Mutating a Helical Minibinder Against a Nucleotidase

An arginine projected from a helix of the target, a nucleotidase, into a cluster of acidic side chains on a 77-residue minibinder. All structures here were modeled, and every effect on binding was an estimate that had not been tested by experiment.

Target sequence: MNLYNPLKIALDIDDTILDFWKAYKEKFPNSVDPISVTKNVRKLRKDREFWEDLEVLERPNFEPHIYSTKRINSKQFTINCLRKHNLPIKPIYQMYYQHGNKADMIRGRCDVLVDDSLINVVKAINSGLPALIIDRPHNQTDEPLFRIYSLDIDEIIFAYKLELETLGWN

Starting binder: MSEILKEAMREIREHAKKLPPSDDKGHFKKANEIIKEMKEAGASEEEIEGFKDYVDKVHYEMNKKFLEQVRENGKNQ

Predicted complex (target, then binder):
Amino acid sequence: MNLYNPLKIALDIDDTILDFWKAYKEKFPNSVDPISVTKNVRKLRKDREFWEDLEVLERPNFEPHIYSTKRINSKQFTINCLRKHNLPIKPIYQMYYQHGNKADMIRGRCDVLVDDSLINVVKAINSGLPALIIDRPHNQTDEPLFRIYSLDIDEIIFAYKLELETLGWN
Amino acid sequence: MSEILKEAMREIREHAKKLPPSDDKGHFKKANEIIKEMKEAGASEEEIEGFKDYVDKVHYEMNKKFLEQVRENGKNQ
């Protein structure tokens, strides 16, 4: 179904549209603490099959303006996985080495970031970029974030407008 | 653990203490400078990878402090 989308959305990849966590736990079932995850992701950086065989976690009903990712692997692995699943092929803005704030790469290009990562969303908002957190088991918080429960364009537009109004950014 | 790696870990930790927790660019810029110095001093690839693991650990701690500061600022509103 073709839905009207007035927003330039920067869309996260891992644990937003692709099920990184399921594939990770299958490969490293006893190494789930954040520091071990970071070390093991660096070990996986050249593992083509791991990244290209990720399953779809949730399919958006819209086309993003760009993808925003902190992956440290080849962009070709990401492109190949998106093609395998018939997901939209859009520009990939990739921050190597788990750097900082996604807003630094996407400010002025997108209206809103959609991301599963608490730290990514909070950093973006703190630097003046609207950002929505997609509900996942690992990102429950008392933080007053603007949460969406699906990658549905109507829900995203509503949450985005509420965020702008609440924060006085309109 | 080699003296090159020990000194690198000390340098990045001490630099990070002086940074605001939000200053990711400062942290990784310093890390890249240290990696260059390690290579010039003859560090092995294993030593450099071990340093990168430590840089990521320090960054994780910085991110926790950042979140704590954001939460405290929200409570004061």

That arginine, Arg42, formed salt bridges with Glu49, Asp53 and Asp56 of the binder's third helix. The helix continued past target Pro34 and Ile35 to a patch formed by target Ile119, Val122, Lys123 and Asn126, while the binder's second helix lay near target Gly100. Each mutant was made from the best design so far, the incumbent, and compared with it.

Mutant 1. K52S shortened a third-helix lysine that only grazed target Arg42. Predicted affinity fell, and the starting design was kept. Ser52 made no lasting contact, and binder Glu49 lost its salt bridge to Arg42. A longer side chain at position 52 may have helped organize the groups around the arginine.

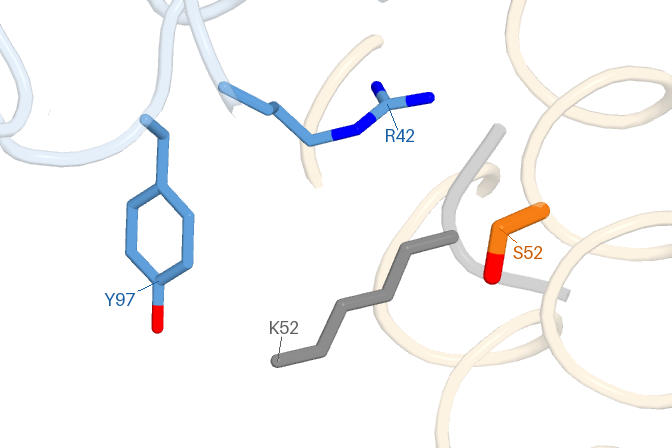
K52S is shown beside target Arg42 and Tyr97, with the old side chain gray, the new one orange and target residues blue. Only one of the repeated predictions is pictured each time, with dashes for its possible hydrogen bonds; a bond that most other predictions lack is treated as absent in the text.

Mutant 2. D24H+F28M+D53N altered the second and third helices. Asp24 had touched target Gly100 and paired with Lys123, Phe28 had rested against target Gln98 and His99, and Asp53 had met target Lys39 and paired with Arg42. Predicted affinity fell sharply, and the binder could not be placed reliably. Removing the acids probably cost their salt bridges, although the lost aromatic ring may also have mattered.

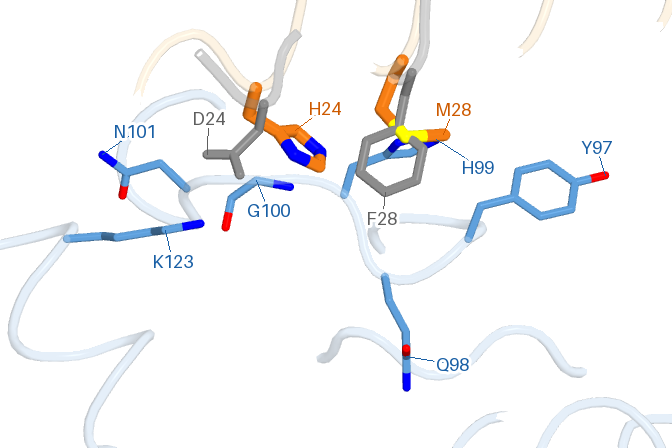
D24H and F28M are overlaid on the earlier pose, with target Tyr97 through Asn101 and Lys123.

Mutant 3. In K25E+F28N+E49Q, the original lysine had lain against target Asp104, the phenylalanine against target Gln98 and His99, and the glutamate had bridged to target Arg42. A large fall in predicted affinity followed, with no dependable model of the complex. Repulsion from Asp104, loss of ring packing and a neutralized salt bridge were all plausible causes.

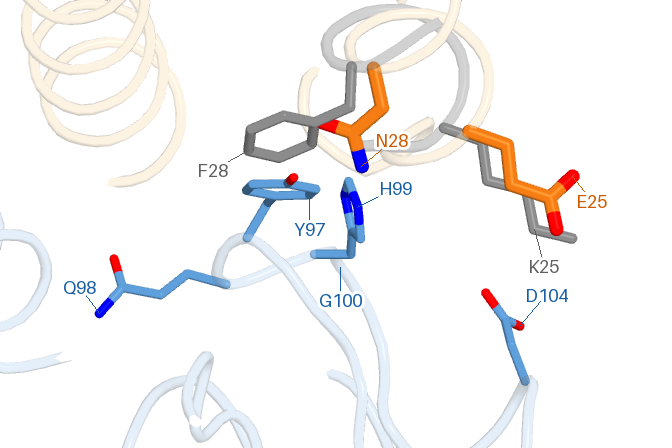
F28N and K25E are overlaid on the earlier pose, with target Tyr97 through Gly100 and Asp104.

Mutant 4. S22D+H59Q+N63D changed a loop serine with no stable contact and two third-helix residues. His59 had brushed target Lys123, while Asn63 had hydrogen-bonded to it and leaned on target Ile119. Predicted affinity rose, and this mutant became the incumbent. Asp63 stayed against Ile119 and now formed a salt bridge with Lys123, whereas Asp22 and Gln59 only skimmed target Asn126 and Lys123, respectively. The new charge pair was the likeliest explanation, but it was never tested alone.

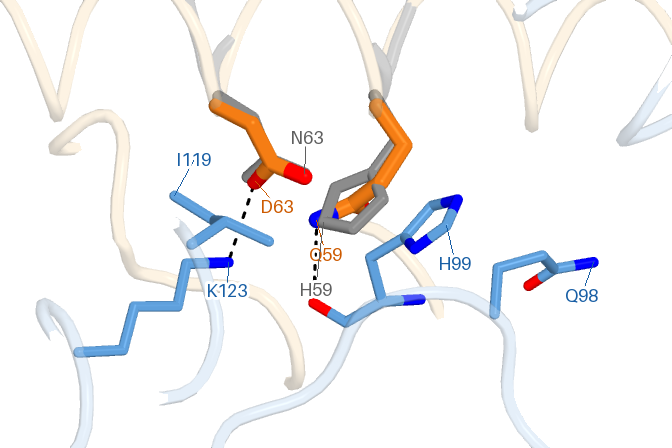
N63D and H59Q appear with target Gln98, His99, Ile119 and Lys123.

Mutant 5. Q59Y+L67W introduced aromatic rings where Gln59 had grazed target Lys123 and Leu67 had nestled against target Ile119 and Val122. Predicted affinity fell steeply, and no convincing arrangement emerged. Tryptophan may have been too bulky for the leucine's place, though the tyrosine could have contributed.

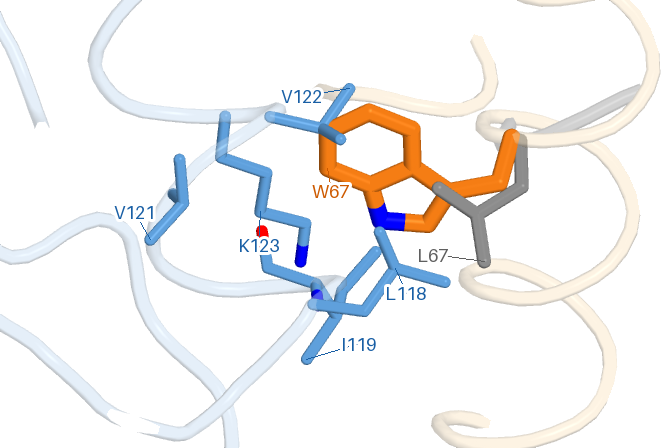
L67W is overlaid on the earlier pose, with target Leu118, Ile119, Val121, Val122 and Lys123.

Mutant 6. E49M+R71A replaced charges near opposite ends of the third helix, where Glu49 had paired with target Arg42 and Arg71 with target Glu143. The fall in predicted affinity was large. Met49 lightly touched target Arg45 and Tyr96, and Ala71 had no steady partner. The binder shifted, exchanging several packing contacts and bringing its Lys25 near the like charge of target Arg107. The lost salt bridges may have held the helix in register.

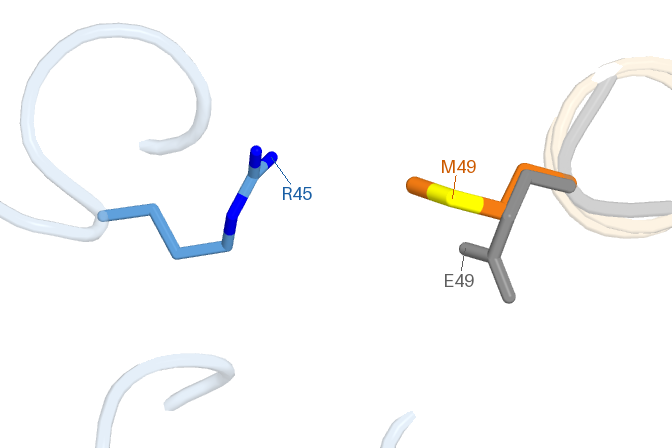
E49M appears with target Arg45, with the old binder superimposed on the new pose.

Mutant 7. E49R+Q59S reversed the charge of the glutamate paired with target Arg42 and shortened the glutamine that skimmed target Lys123. Predicted affinity fell far below the incumbent's, and the binder's position became uncertain. Repulsion between arginines seemed a likelier cause than loss of the marginal glutamine contact.

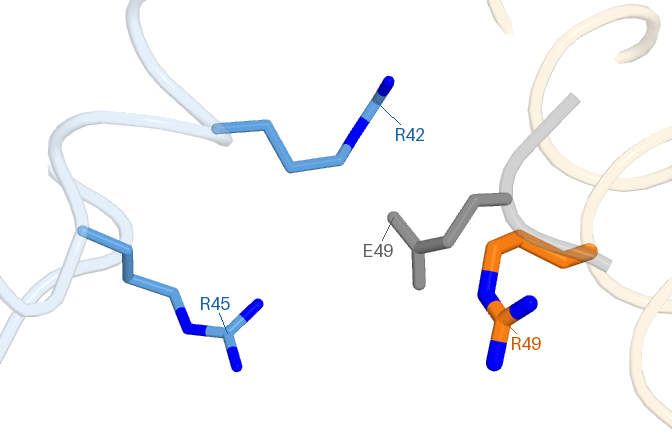
E49R appears with target Arg42 and Arg45.

Mutant 8. E49I+D53T+F66Y replaced acidic partners of target Arg42 and added a hydroxyl to Phe66, whose ring had lain among target Ile119, Val122, Lys123 and Asn126. The mutations brought a steep fall in predicted affinity and left no trustworthy pose. Lost charge pairing could have explained this, so tolerance for tyrosine remained unknown.

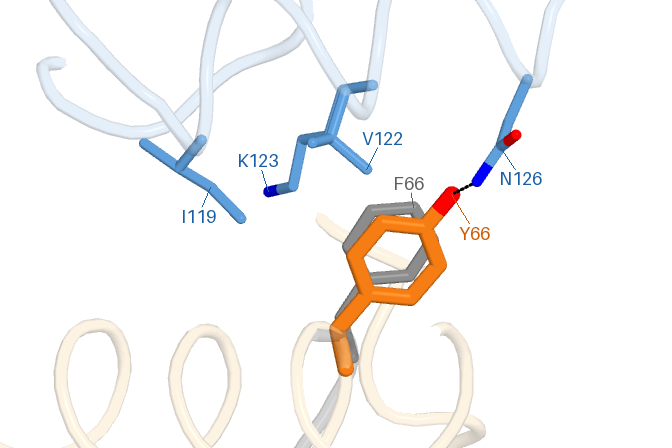
F66Y appears with target Ile119, Val122, Lys123 and Asn126.

Mutant 9. F66M alone put a flexible chain in place of the third-helix ring that touched target Ile119, Val122, Lys123 and Asn126. Predicted affinity fell greatly. Met66 still reached Val122 and Lys123 but lost Ile119 and Asn126. Hydrophobicity alone was apparently insufficient, and the patch seemed to need the breadth of a ring.

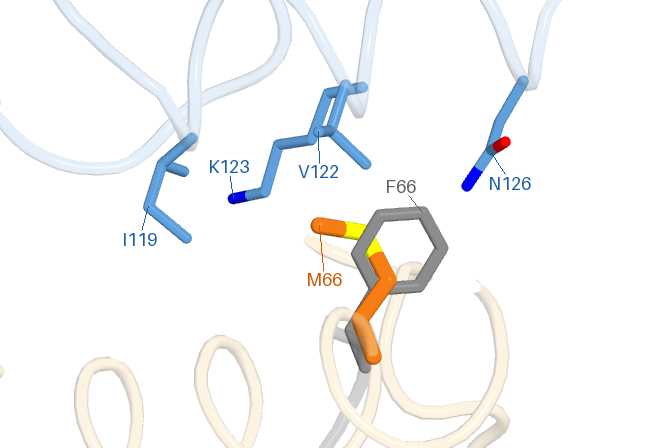
F66M appears with target Ile119, Val122, Lys123 and Asn126.

Mutant 10. D63V+L67P changed residues that both rested on target Ile119, with Asp63 also bridging to target Lys123 and Leu67 touching target Val122. There was a severe fall in predicted affinity, and the complex could not be modeled with confidence. Valine could not form a salt bridge, and proline, lacking a backbone amide hydrogen, probably disturbed the third helix.

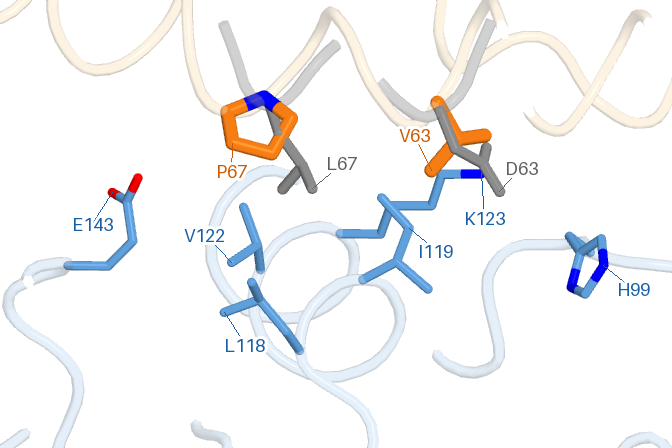
L67P and D63V are overlaid on the earlier pose, with target His99, Leu118, Ile119, Val122, Lys123 and Glu143.

Mutant 11. K52E reversed the charge of a lysine that, in the incumbent, lay against target Arg42. Predicted affinity was essentially unchanged, so the incumbent stayed. Glu52 kept that packing and added a salt bridge and a backbone hydrogen bond to Arg42, contacts that brought no evident benefit. Perhaps the arginine already had enough acidic partners. Taken with K52S, this suggested that length mattered more here than charge.

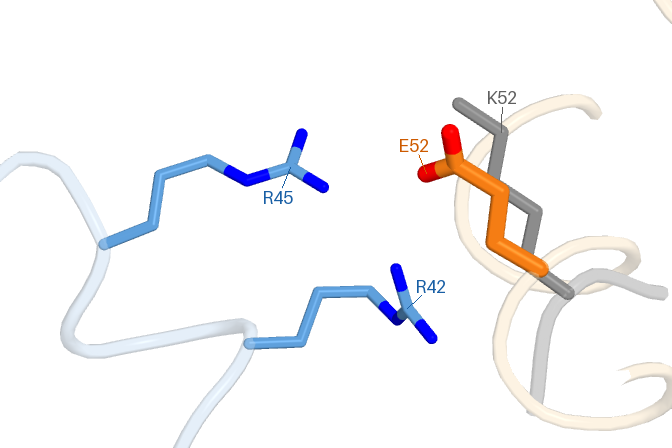
K52E appears with target Arg42 and Arg45.

Mutant 12. Y60M+N76K replaced a third-helix tyrosine lying on target Pro34 and Ile35, together with a terminal-loop asparagine that had no regular partner. Predicted affinity rose, and both mutations were carried forward. Met60 touched the same residues as the tyrosine, Lys76 made no steady contact, and binder Lys57 left target Ile35. Methionine may have suited this nonpolar surface better, but the contacts did not clearly explain the gain.

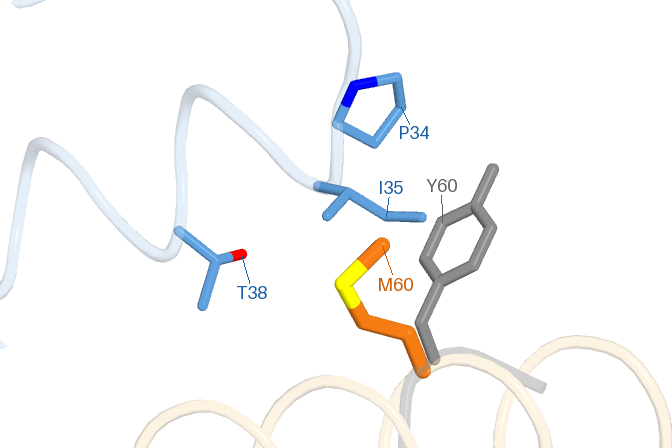
Y60M appears with target Pro34, Ile35 and Thr38.

Mutant 13. I35R+E49R+D63E involved the binder's own Ile35, a second-helix residue without stable target contact. Glu49 had by now paired with target Arg45, and Asp63 still met target Ile119 and Lys123. Predicted affinity fell heavily, with no reliable placement of the binder. Arg49 was probably repelled by the target's arginines, which left the effect of a longer acid at position 63 unresolved.

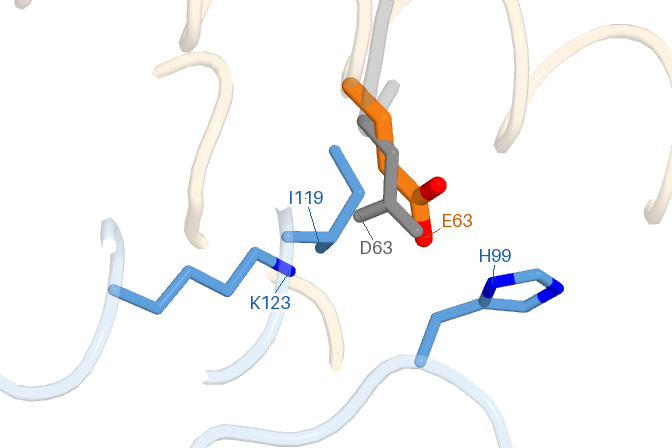
D63E appears with target His99, Ile119 and Lys123.

Mutant 14. K75Y put a ring in the terminal loop, where the lysine had made no persistent contact. A rise in predicted affinity made this mutant the incumbent. Tyr75 settled against target Val122, Ile125 and Asn126. Binder Lys76 gained a backbone hydrogen bond to Asn126, and binder Glu49 returned from target Arg45 to Arg42. The ring probably extended the hydrophobic interface and steadied the loop.

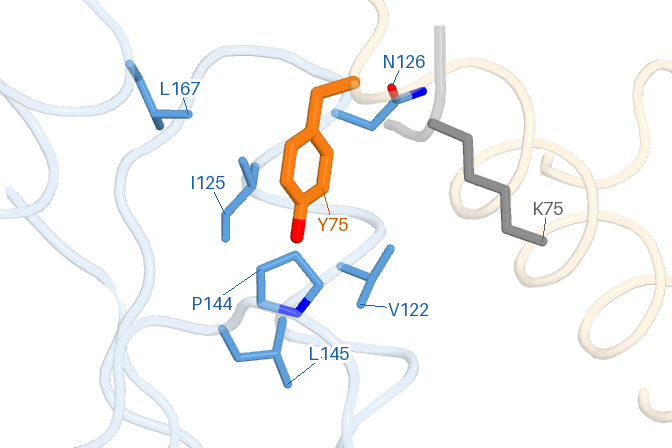
K75Y appears with target Val122, Ile125, Asn126, Pro144, Leu145 and Leu167, with the old binder superimposed on the new pose.

Mutant 15. E49V+K52R+F66P changed the glutamate and lysine beside target Arg42, and the ring among target Ile119, Val122, Lys123 and Asn126. Predicted affinity fell by a wide margin, and no credible pose was found. Proline probably sacrificed both ring packing and helix regularity, while the other mutations may have made the surface less welcoming to Arg42.

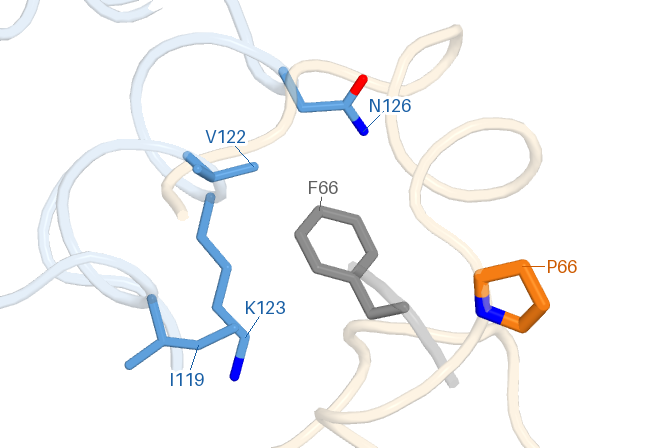
F66P is overlaid on the earlier pose, with target Ile119, Val122, Lys123 and Asn126.

Mutant 16. Y75N substituted a small amide for the loop ring resting on target Val122, Ile125 and Asn126. Predicted affinity fell, so tyrosine was retained. Asn75 held no steady contact, and the backbone hydrogen bond between binder Lys76 and target Asn126 disappeared, supporting the idea that the ring anchored the loop.

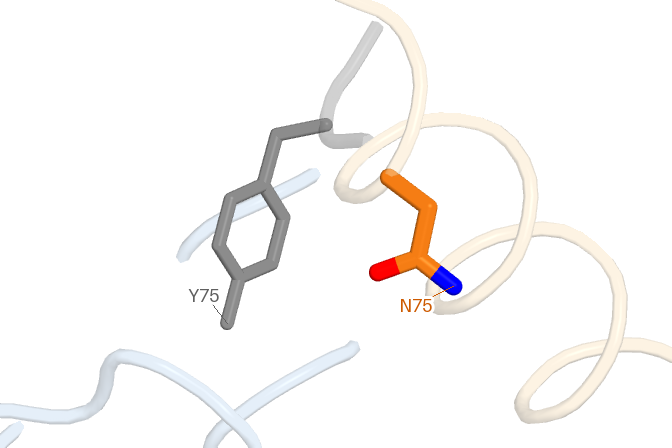
Y75N appears with the old binder superimposed on the new pose and no target residue near enough to draw.

The best design was mutant 14, which carried S22D+H59Q+Y60M+N63D+K75Y+N76K. Its predicted affinity was far above that of the starting binder, and its interface was modeled with confidence.

Final binder: MSEILKEAMREIREHAKKLPPDDDKGHFKKANEIIKEMKEAGASEEEIEGFKDYVDKVQMEMDKKFLEQVRENGYKQ

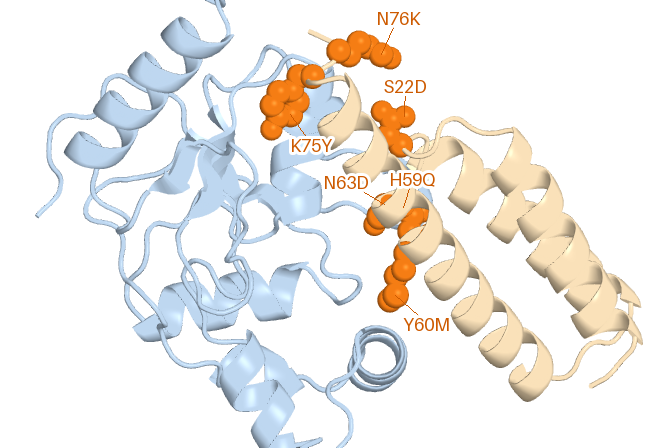
The final complex is shown with the target pale blue, the binder pale orange and side chains that differ from the start as orange spheres.

The predictions favored a binder whose third helix joined a charged site to a largely hydrophobic one. Around target Arg42, they favored acids at binder positions 49, 53 and 56 and a long side chain, lysine or glutamate, at 52. Every mutant lacking Glu49 fared much worse, although each carried other mutations, and Asp56 was never varied. The favored design also paired binder Asp24 and Asp63 with target Lys123 and binder Arg71 with target Glu143. It laid Met60 on target Pro34 and Ile35 and Phe28 on target Tyr97, though none of these binder positions was tested singly.

The clearest predicted preferences lay along the target helix from Ile119 to Asn126: aromatic rings at binder positions 66 and 75, with aliphatic Leu67 and Val70 retained alongside. The predictions argued against giving up either ring or shortening position 52 to serine. On the weaker evidence of combined mutations, they also argued against positive charge at 49, tryptophan at 67 and proline within the third helix.